The target is the flagellar protein FliT from Jeotgalibaca.

Target sequence: MSNRLTVLEEMNHVLDSWDNQAESGADIIQQMKPLIEGLKGLPNDPYTVEEDQLLKDIYKKETRLVSVMEVAREEIAQELIGLNKNKTAAQHYVYSKQTPIFVNQEL

Starting nanobody, numbered sequentially along the chain: QVQLVESGGGLVQAGGSLRLSCAASGFPISVIIMYWYRQAPGKEREWVAAIDGDDGSTEYADSVKGRFTISRDNAKNTVYLQMNSLKPEDTAVYYCYVEFFGEYWGQGTQVTVSA

This is the structural model for those sequences.
């Protein structure tokens, strides 16, 4: 079993442990980070059929995770926009307290 | 490890054609969505086209529909953008892009369309 296959299997396992709630998505992303770094450090040999299937599964699960987190972030923003004018300070405070996880740099 | 390298840009007269290439390494393009973006001087980077590696579907920005075609060659791990009926407003640096636990951009290739 190649080191790449082991890393892909671990990535898939981490994503499978997610409870499908936006609140826990940041923890999943943090667990994924060292695995992604490990993958980057491995040789660029052609992917085997098994590795291709794992990568497809991982990509679909990651895409769903990001989508769920984005919908939740968008719902929060809409609720804050709907606050009366006496809640403007609360909106600024929530924005300043958002973790970098919801700032996927360009989302 | 993930790298994207664009090529095929150049100078062309309006009405002409160019084909851009994006050679990918570090992952098989057949498993992810690949995108083309472009950035004209003084403007924000804008989406142009996408191809879904899983089901092969494509999508295009309205400004390029009917003129541009995105495609791929899995054997070469390469995505293409065929640009026909080019207009001066298509002048931009063209980038390929992928998001897979991080954002990856190519270096860009300049396309200049003269009137």
């Amino acid at each position: 079993m190649s080191n790449r296959l082991t890393v892909l299997e671990e990535m898939n396992h981490v994503l499978d442990s997610w409870d499908n709630q936006a609140e826990s998505g940041a923890d999943i992303i943090q667990q994924m980070k060292p695995l992604i770094e490990g993958l980057k450090g491995l040789p660029n040999d052609p992917y085997t059929v098994e590795e291709d299937q794992l990568l497809k599964d991982i990509y679909k699960k990651e895409t769903r995770l990001v989508s769920v987190m984005e919908v939740a972030r968008e719902e929060i923003a809409q609720e804050l926009i709907g606050l009366n004018k006496n809640k403007t300070a609360a909106q600024h405070y929530v924005y300043s307290k958002q973790t970098p996880i919801f700032v996927n740099q360009e989302l | 490890q993930v790298q994207l390298v664009e090529s095929g840009g150049g100078l062309v007269q309006a009405g002409g054609s160019l084909r851009l290439s994006c050679a990918a390494s570090g992952f098989p393009i057949s498993v992810i969505i690949m995108y083309w973006y472009r950035q004209a001087p003084g403007k924000e980077r804008e989406w142009v086209a996408a191809i879904d590696g899983d089901d092969g579907s494509t999508e295009y920005a309205d400004s390029v529909k009917g003129r541009f075609t995105i495609s791929r060659d899995n054997a070469k791990n390469t995505v293409y953008l065929q640009m026909n009926s080019l207009k001066p407003e298509d002048t931009a640096v063209y980038y390929c892009y992928v998001e897979f636990f991080g954002e990856y951009w190519g270096q860009g290739t300049q396309v200049t369309v003269s009137a």

All structures and binding changes described here are computed predictions, not measurements.

Trial 1 makes the CDR3 substitutions F101Q and E103V. Binder F101 packs against target M11, I36, I58 and E62, while E103 has no steady contact. Is the pair expected to enhance or reduce affinity?

Result: Expected to reduce it greatly. No reliable binding pose emerges, plausibly because polar glutamine suits the largely hydrophobic patch poorly, though E103V may contribute. The starting nanobody remains the working design.

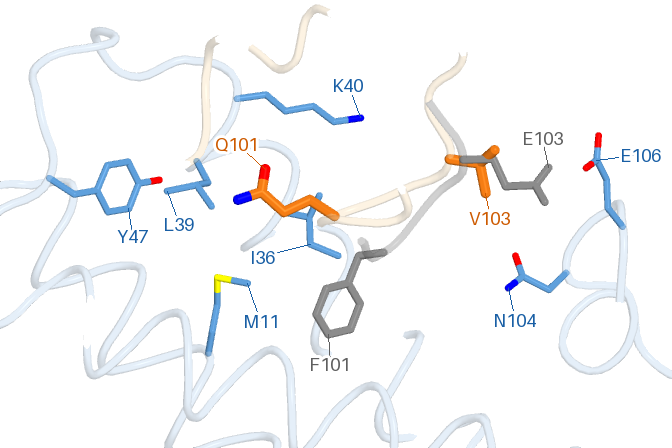
F101Q and E103V near target M11, I36 and K40, with old side chains gray, new ones orange and target residues blue. Here and below, any dashes link polar atoms that lie close in one sampled model; the text counts only contacts that most of the models share.

Trial 2 makes F100N, replacing a CDR3 ring that rests on target L55 and Y59. Which is predicted to bind more tightly, variant or working design?

Result: The working design, by far. The variant cannot be placed confidently; a small amide probably cannot cover these helical side chains as phenylalanine does.

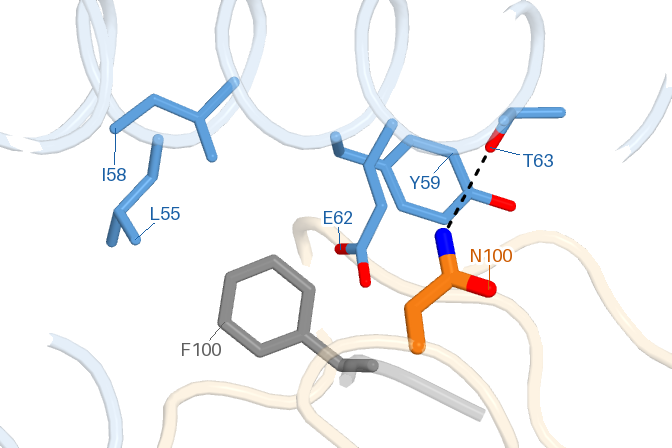
F100N near target L55, I58 and Y59.

Trial 3 combines P28F and D54Y. Binder P28, in CDR1, lies against target Y47 and L55; binder D54, in CDR2, forms a salt bridge with target K60. True or false: predicted binding stays about equal?

Result: False; it is far weaker, and the pair is dropped. The pose is uncertain, but crowding at position 28 or losing the salt bridge could be responsible.

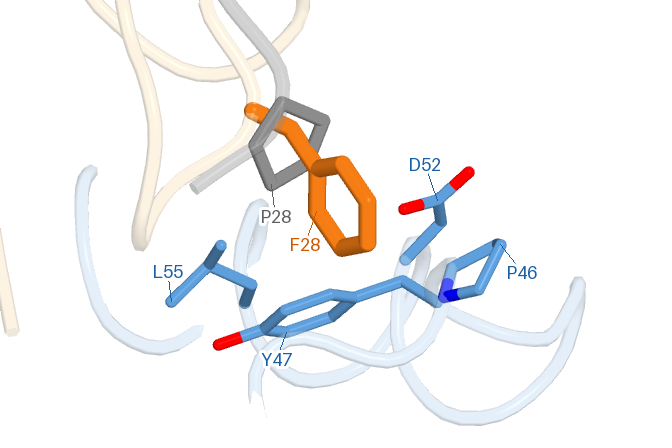
P28F near target Y47, D52 and L55.

Trial 4 makes S30R, D54Q and F100I. Binder S30 grazes target K56, D54 pairs with target K60, and F100 covers target L55 and Y59. How does the modelled interaction change?

Result: It is diminished, so the working design stands. No dependable pose appears, and the effects of altered charges and a lost ring cannot be separated.

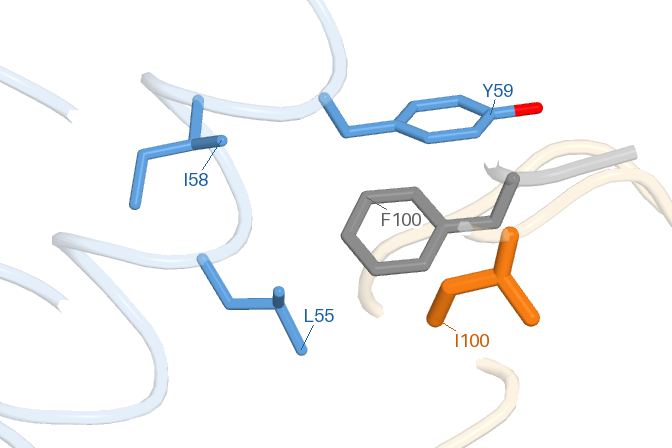
F100I near target L55, I58 and Y59.

Trial 5 makes V31Y and I32L in CDR1. Binder V31 touches target L55 and K56, and I32 touches target Y59. Should predicted affinity rise or fall?

Result: Neither, and the pair is not kept. In a shifted pose, Y31 hydrogen-bonds to target D52 and packs against D52 and K56, while L32 still meets target Y59. Binder F101 gains a backbone hydrogen bond to target E62 but leaves M11, so gains and losses may cancel.

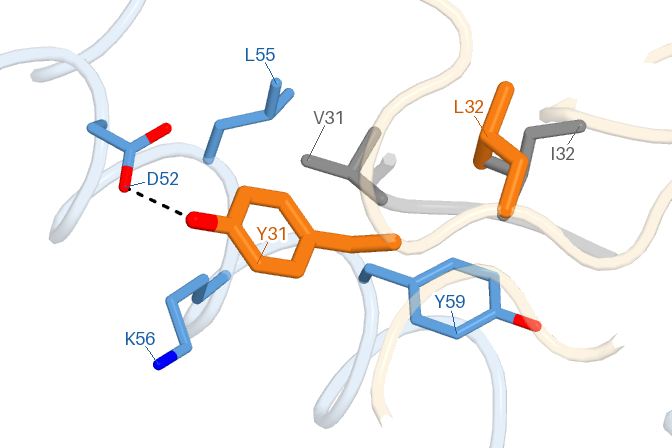
V31Y and I32L near target D52, L55, K56 and Y59.

Trial 6 makes F101W, changing the ring seated among target M11, I36, I58 and E62. Does the variant or the working design have the tighter predicted binding?

Result: The variant, which becomes the working design. W101 keeps those contacts, reaches target L55 and F102, and adds a hydrogen bond to target E62 and a backbone one to K40. The larger indole, with its NH donor, probably fills this hydrophobic site while suiting its acidic edge. Elsewhere, binder S25 and P28 gain contacts with target N44 and D52 respectively, and binder I32 leaves target Y59.

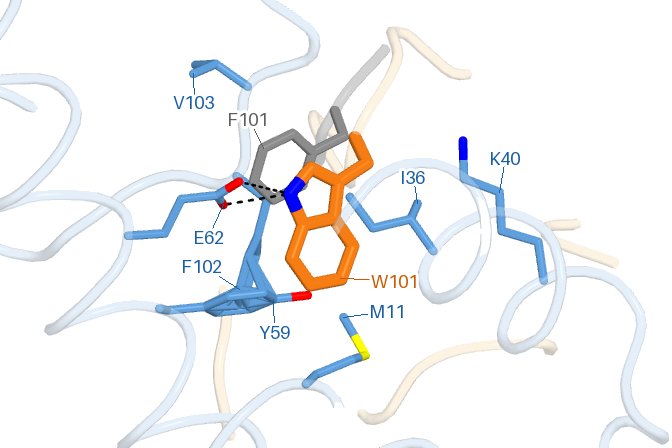
F101W near target M11, I36, K40 and E62.

Trial 7 makes E59W in CDR2, where binder E59 leans on target Y93. Is it true that variant and working design are expected to bind about equally?

Result: No; the variant is predicted to bind far worse and is discarded. W59 finds no steady partner, and binder Q1 and S25 lose hydrogen bonds to target K40 and N44 respectively. The added bulk may disturb how the nanobody sits.

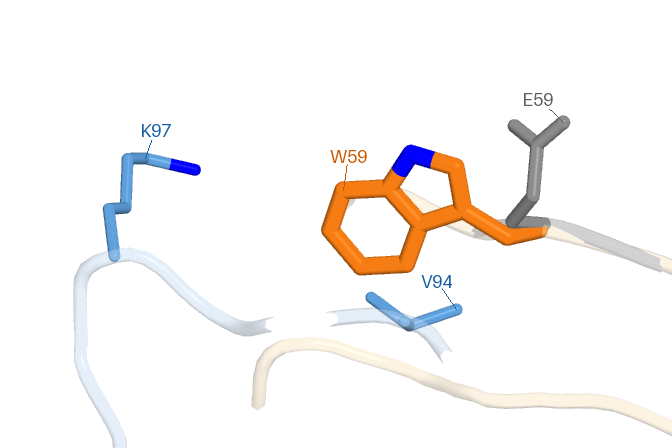
E59W near target V94 and K97.

Trial 8 makes P28S, where the binder's proline now contacts target Y47, D52 and L55. What happens to the predicted interaction?

Result: It is greatly diminished, with no trustworthy pose, so proline stays. Serine probably offers too little nonpolar surface and loosens CDR1.

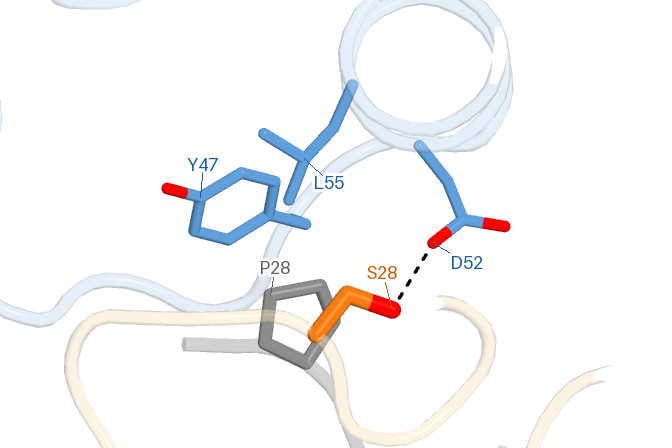
P28S near target Y47, D52 and L55.

Trial 9 makes P28L at the same contact with target Y47, D52 and L55. Is it expected to be affinity-enhancing or affinity-reducing?

Result: Expected to be strongly reducing, and it is set aside. The pose is again unresolved. Since both serine and leucine fare badly, proline's compact shape or rigid backbone likely matters more than hydrophobicity alone.

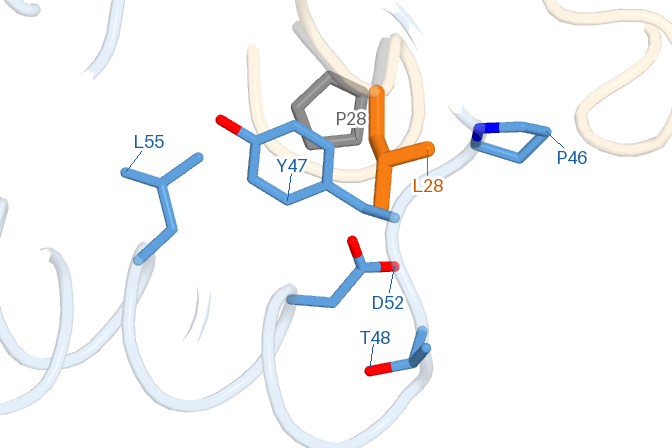
P28L near target P46, Y47, D52 and L55.

Trial 10 combines F27L, D55L and F100L. Binder F27 brushes target Y47, D55 forms a salt bridge with target K97, and F100 meets target L55 and F102. Which should bind more tightly in the predictions, variant or working design?

Result: The working design, by a wide margin. The variant has no convincing pose; losing either ring or the charge pair could be the cause.

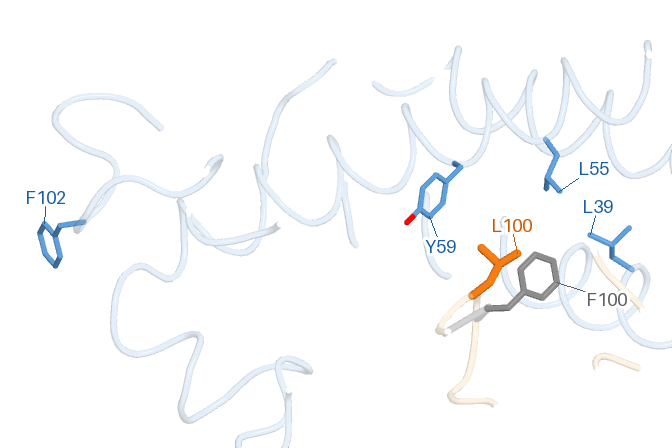
F100L near target L55, Y59 and F102.

Trial 11 makes G26D, S57I and F100Y. Binder G26 skims target N44 and Y47, S57 hydrogen-bonds to target Y93 and K97, and F100 touches target L55 and F102. True or false: computed binding is about unchanged?

Result: False; it is far weaker, and none is kept. With the pose undetermined, possible causes include lost glycine flexibility, lost serine hydrogen bonds and a hydroxyl entering a nonpolar contact.

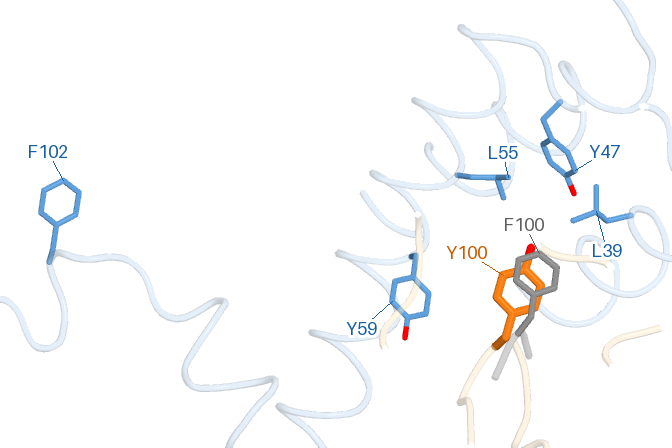
F100Y near target L39, L55 and F102.

Trial 12 makes I32N in CDR1 and Y97E in CDR3. Binder I32 now rests on target F102, while Y97 has no steady contact. How does the pair alter the predicted interaction?

Result: It is enhanced, and both join the working design. N32 packs against and hydrogen-bonds to target Y59. Binder Y104 gains packing with target K40, while binder P28 leaves target D52 and binder S57 loses its hydrogen bonds to target Y93. An amide plausibly suits the tyrosine's hydroxyl, but neither substitution is tested alone.

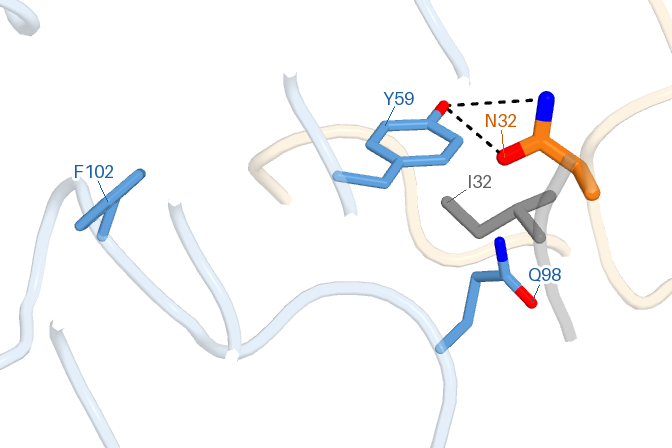
I32N near target Y59, Q98 and F102.

Trial 13 makes G102R, at a CDR3 glycine in faint contact with target K40. Is affinity expected to increase or decrease?

Result: Expected to decrease sharply, so glycine stays. No clear pose forms. Arginine may crowd the interface, repel the lysine or restrict the loop beside binder W101.

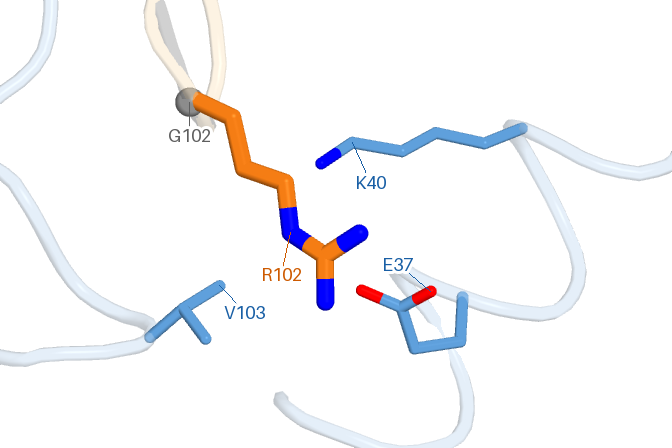
G102R near target E37, K40 and V103.

Trial 14 makes F100M, where the binder's ring now lies against target K40 and L55. Is the variant or the working design the tighter predicted binder?

Result: The working design, by far. The variant's placement is unreliable. Methionine is hydrophobic but flexible, which suggests that this site prefers phenylalanine's flat, rigid ring.

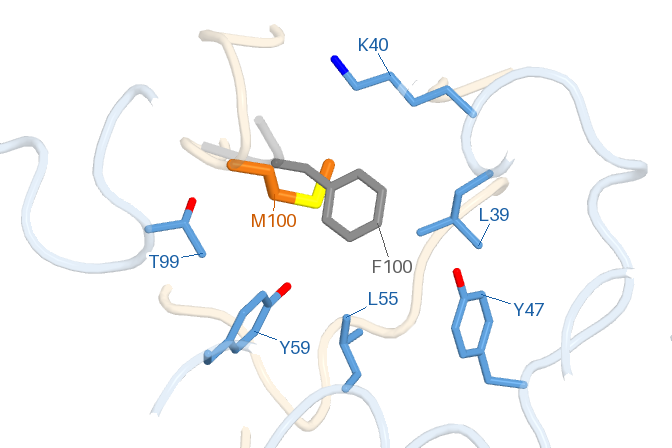
F100M near target K40, L55 and Y59.

Trial 15 makes I29V and Y35K in CDR1 and E99D in CDR3. None of the old residues steadily touches the target. True or false: predicted binding roughly matches that of the working design?

Result: False; the variant is predicted to bind better and becomes the working design. The pose shifts and D99 just reaches target N104, while V29 and K35 make no steady contact. These contacts do not explain the gain; altered loop shape is one possibility.

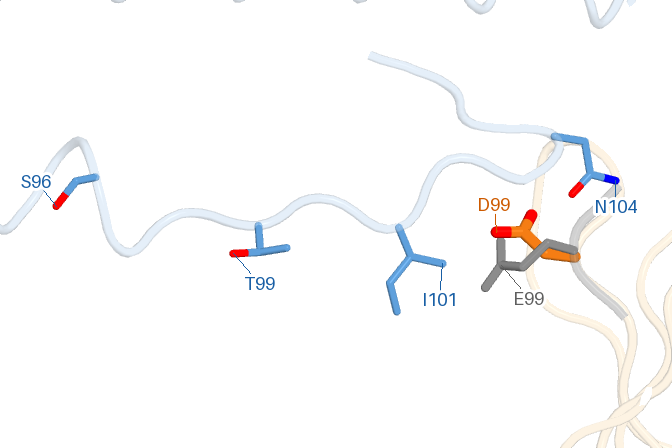
E99D near target T99, I101 and N104.

Trial 16 makes F27L alone, replacing a CDR1 ring that lightly touches target Y47. What does this do to the modelled interaction?

Result: It is greatly diminished, and phenylalanine stays. L27 packs against target L55 in a shifted pose. The ring may support CDR1's shape despite having little direct contact.

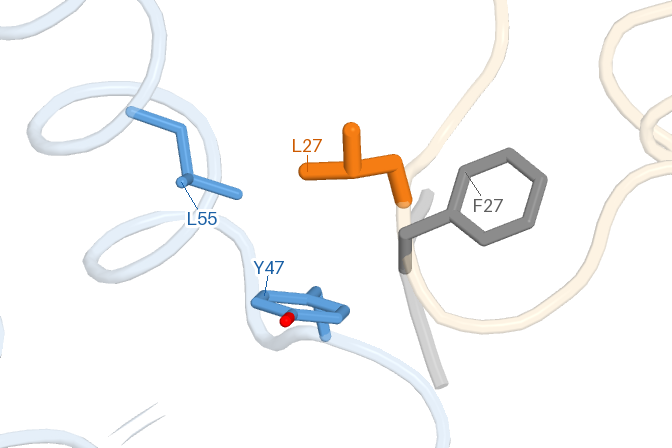
F27L near target Y47 and L55.

The best design carries I29V, I32N, Y35K, Y97E, E99D and F101W. It has a confidently modelled interface and is predicted to bind far better than the starting nanobody.

Final sequence: QVQLVESGGGLVQAGGSLRLSCAASGFPVSVNIMKWYRQAPGKEREWVAAIDGDDGSTEYADSVKGRFTISRDNAKNTVYLQMNSLKPEDTAVYYCEVDFWGEYWGQGTQVTVSA

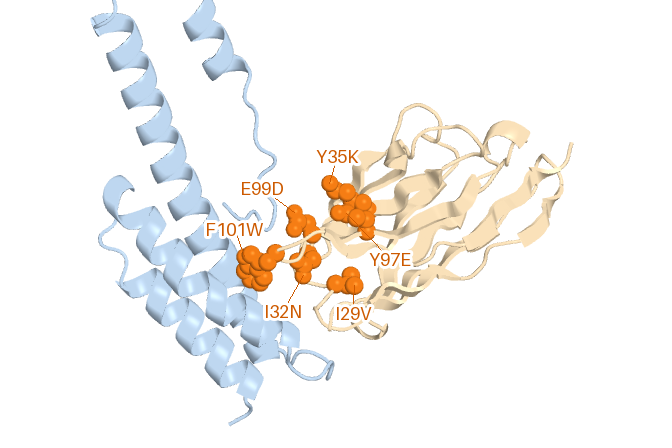
The final complex, with the target pale blue, the binder pale orange and the substituted side chains as orange spheres.

What does this target want from a binder? The predictions favor aromatic CDR3 side chains against its helices: tryptophan at 101, packing among target M11, I36, L55, I58 and Y59 and hydrogen-bonding to E62, and phenylalanine at 100, over target K40 and L55. In CDR1 they favor proline at 28, against target Y47 and L55, and phenylalanine at 27, while positions 31 and 32 tolerate some change.

Polar contacts surround this core in the final model. Binder Q1 and Y104 hydrogen-bond to target K40, S25 to target N44, S30 to target D52 and N32 to target Y59, and binder D54 forms a salt bridge with target K56. The predictions disfavor replacing binder P28 or F100, or placing leucine at 27, tryptophan at 59 or arginine at 102.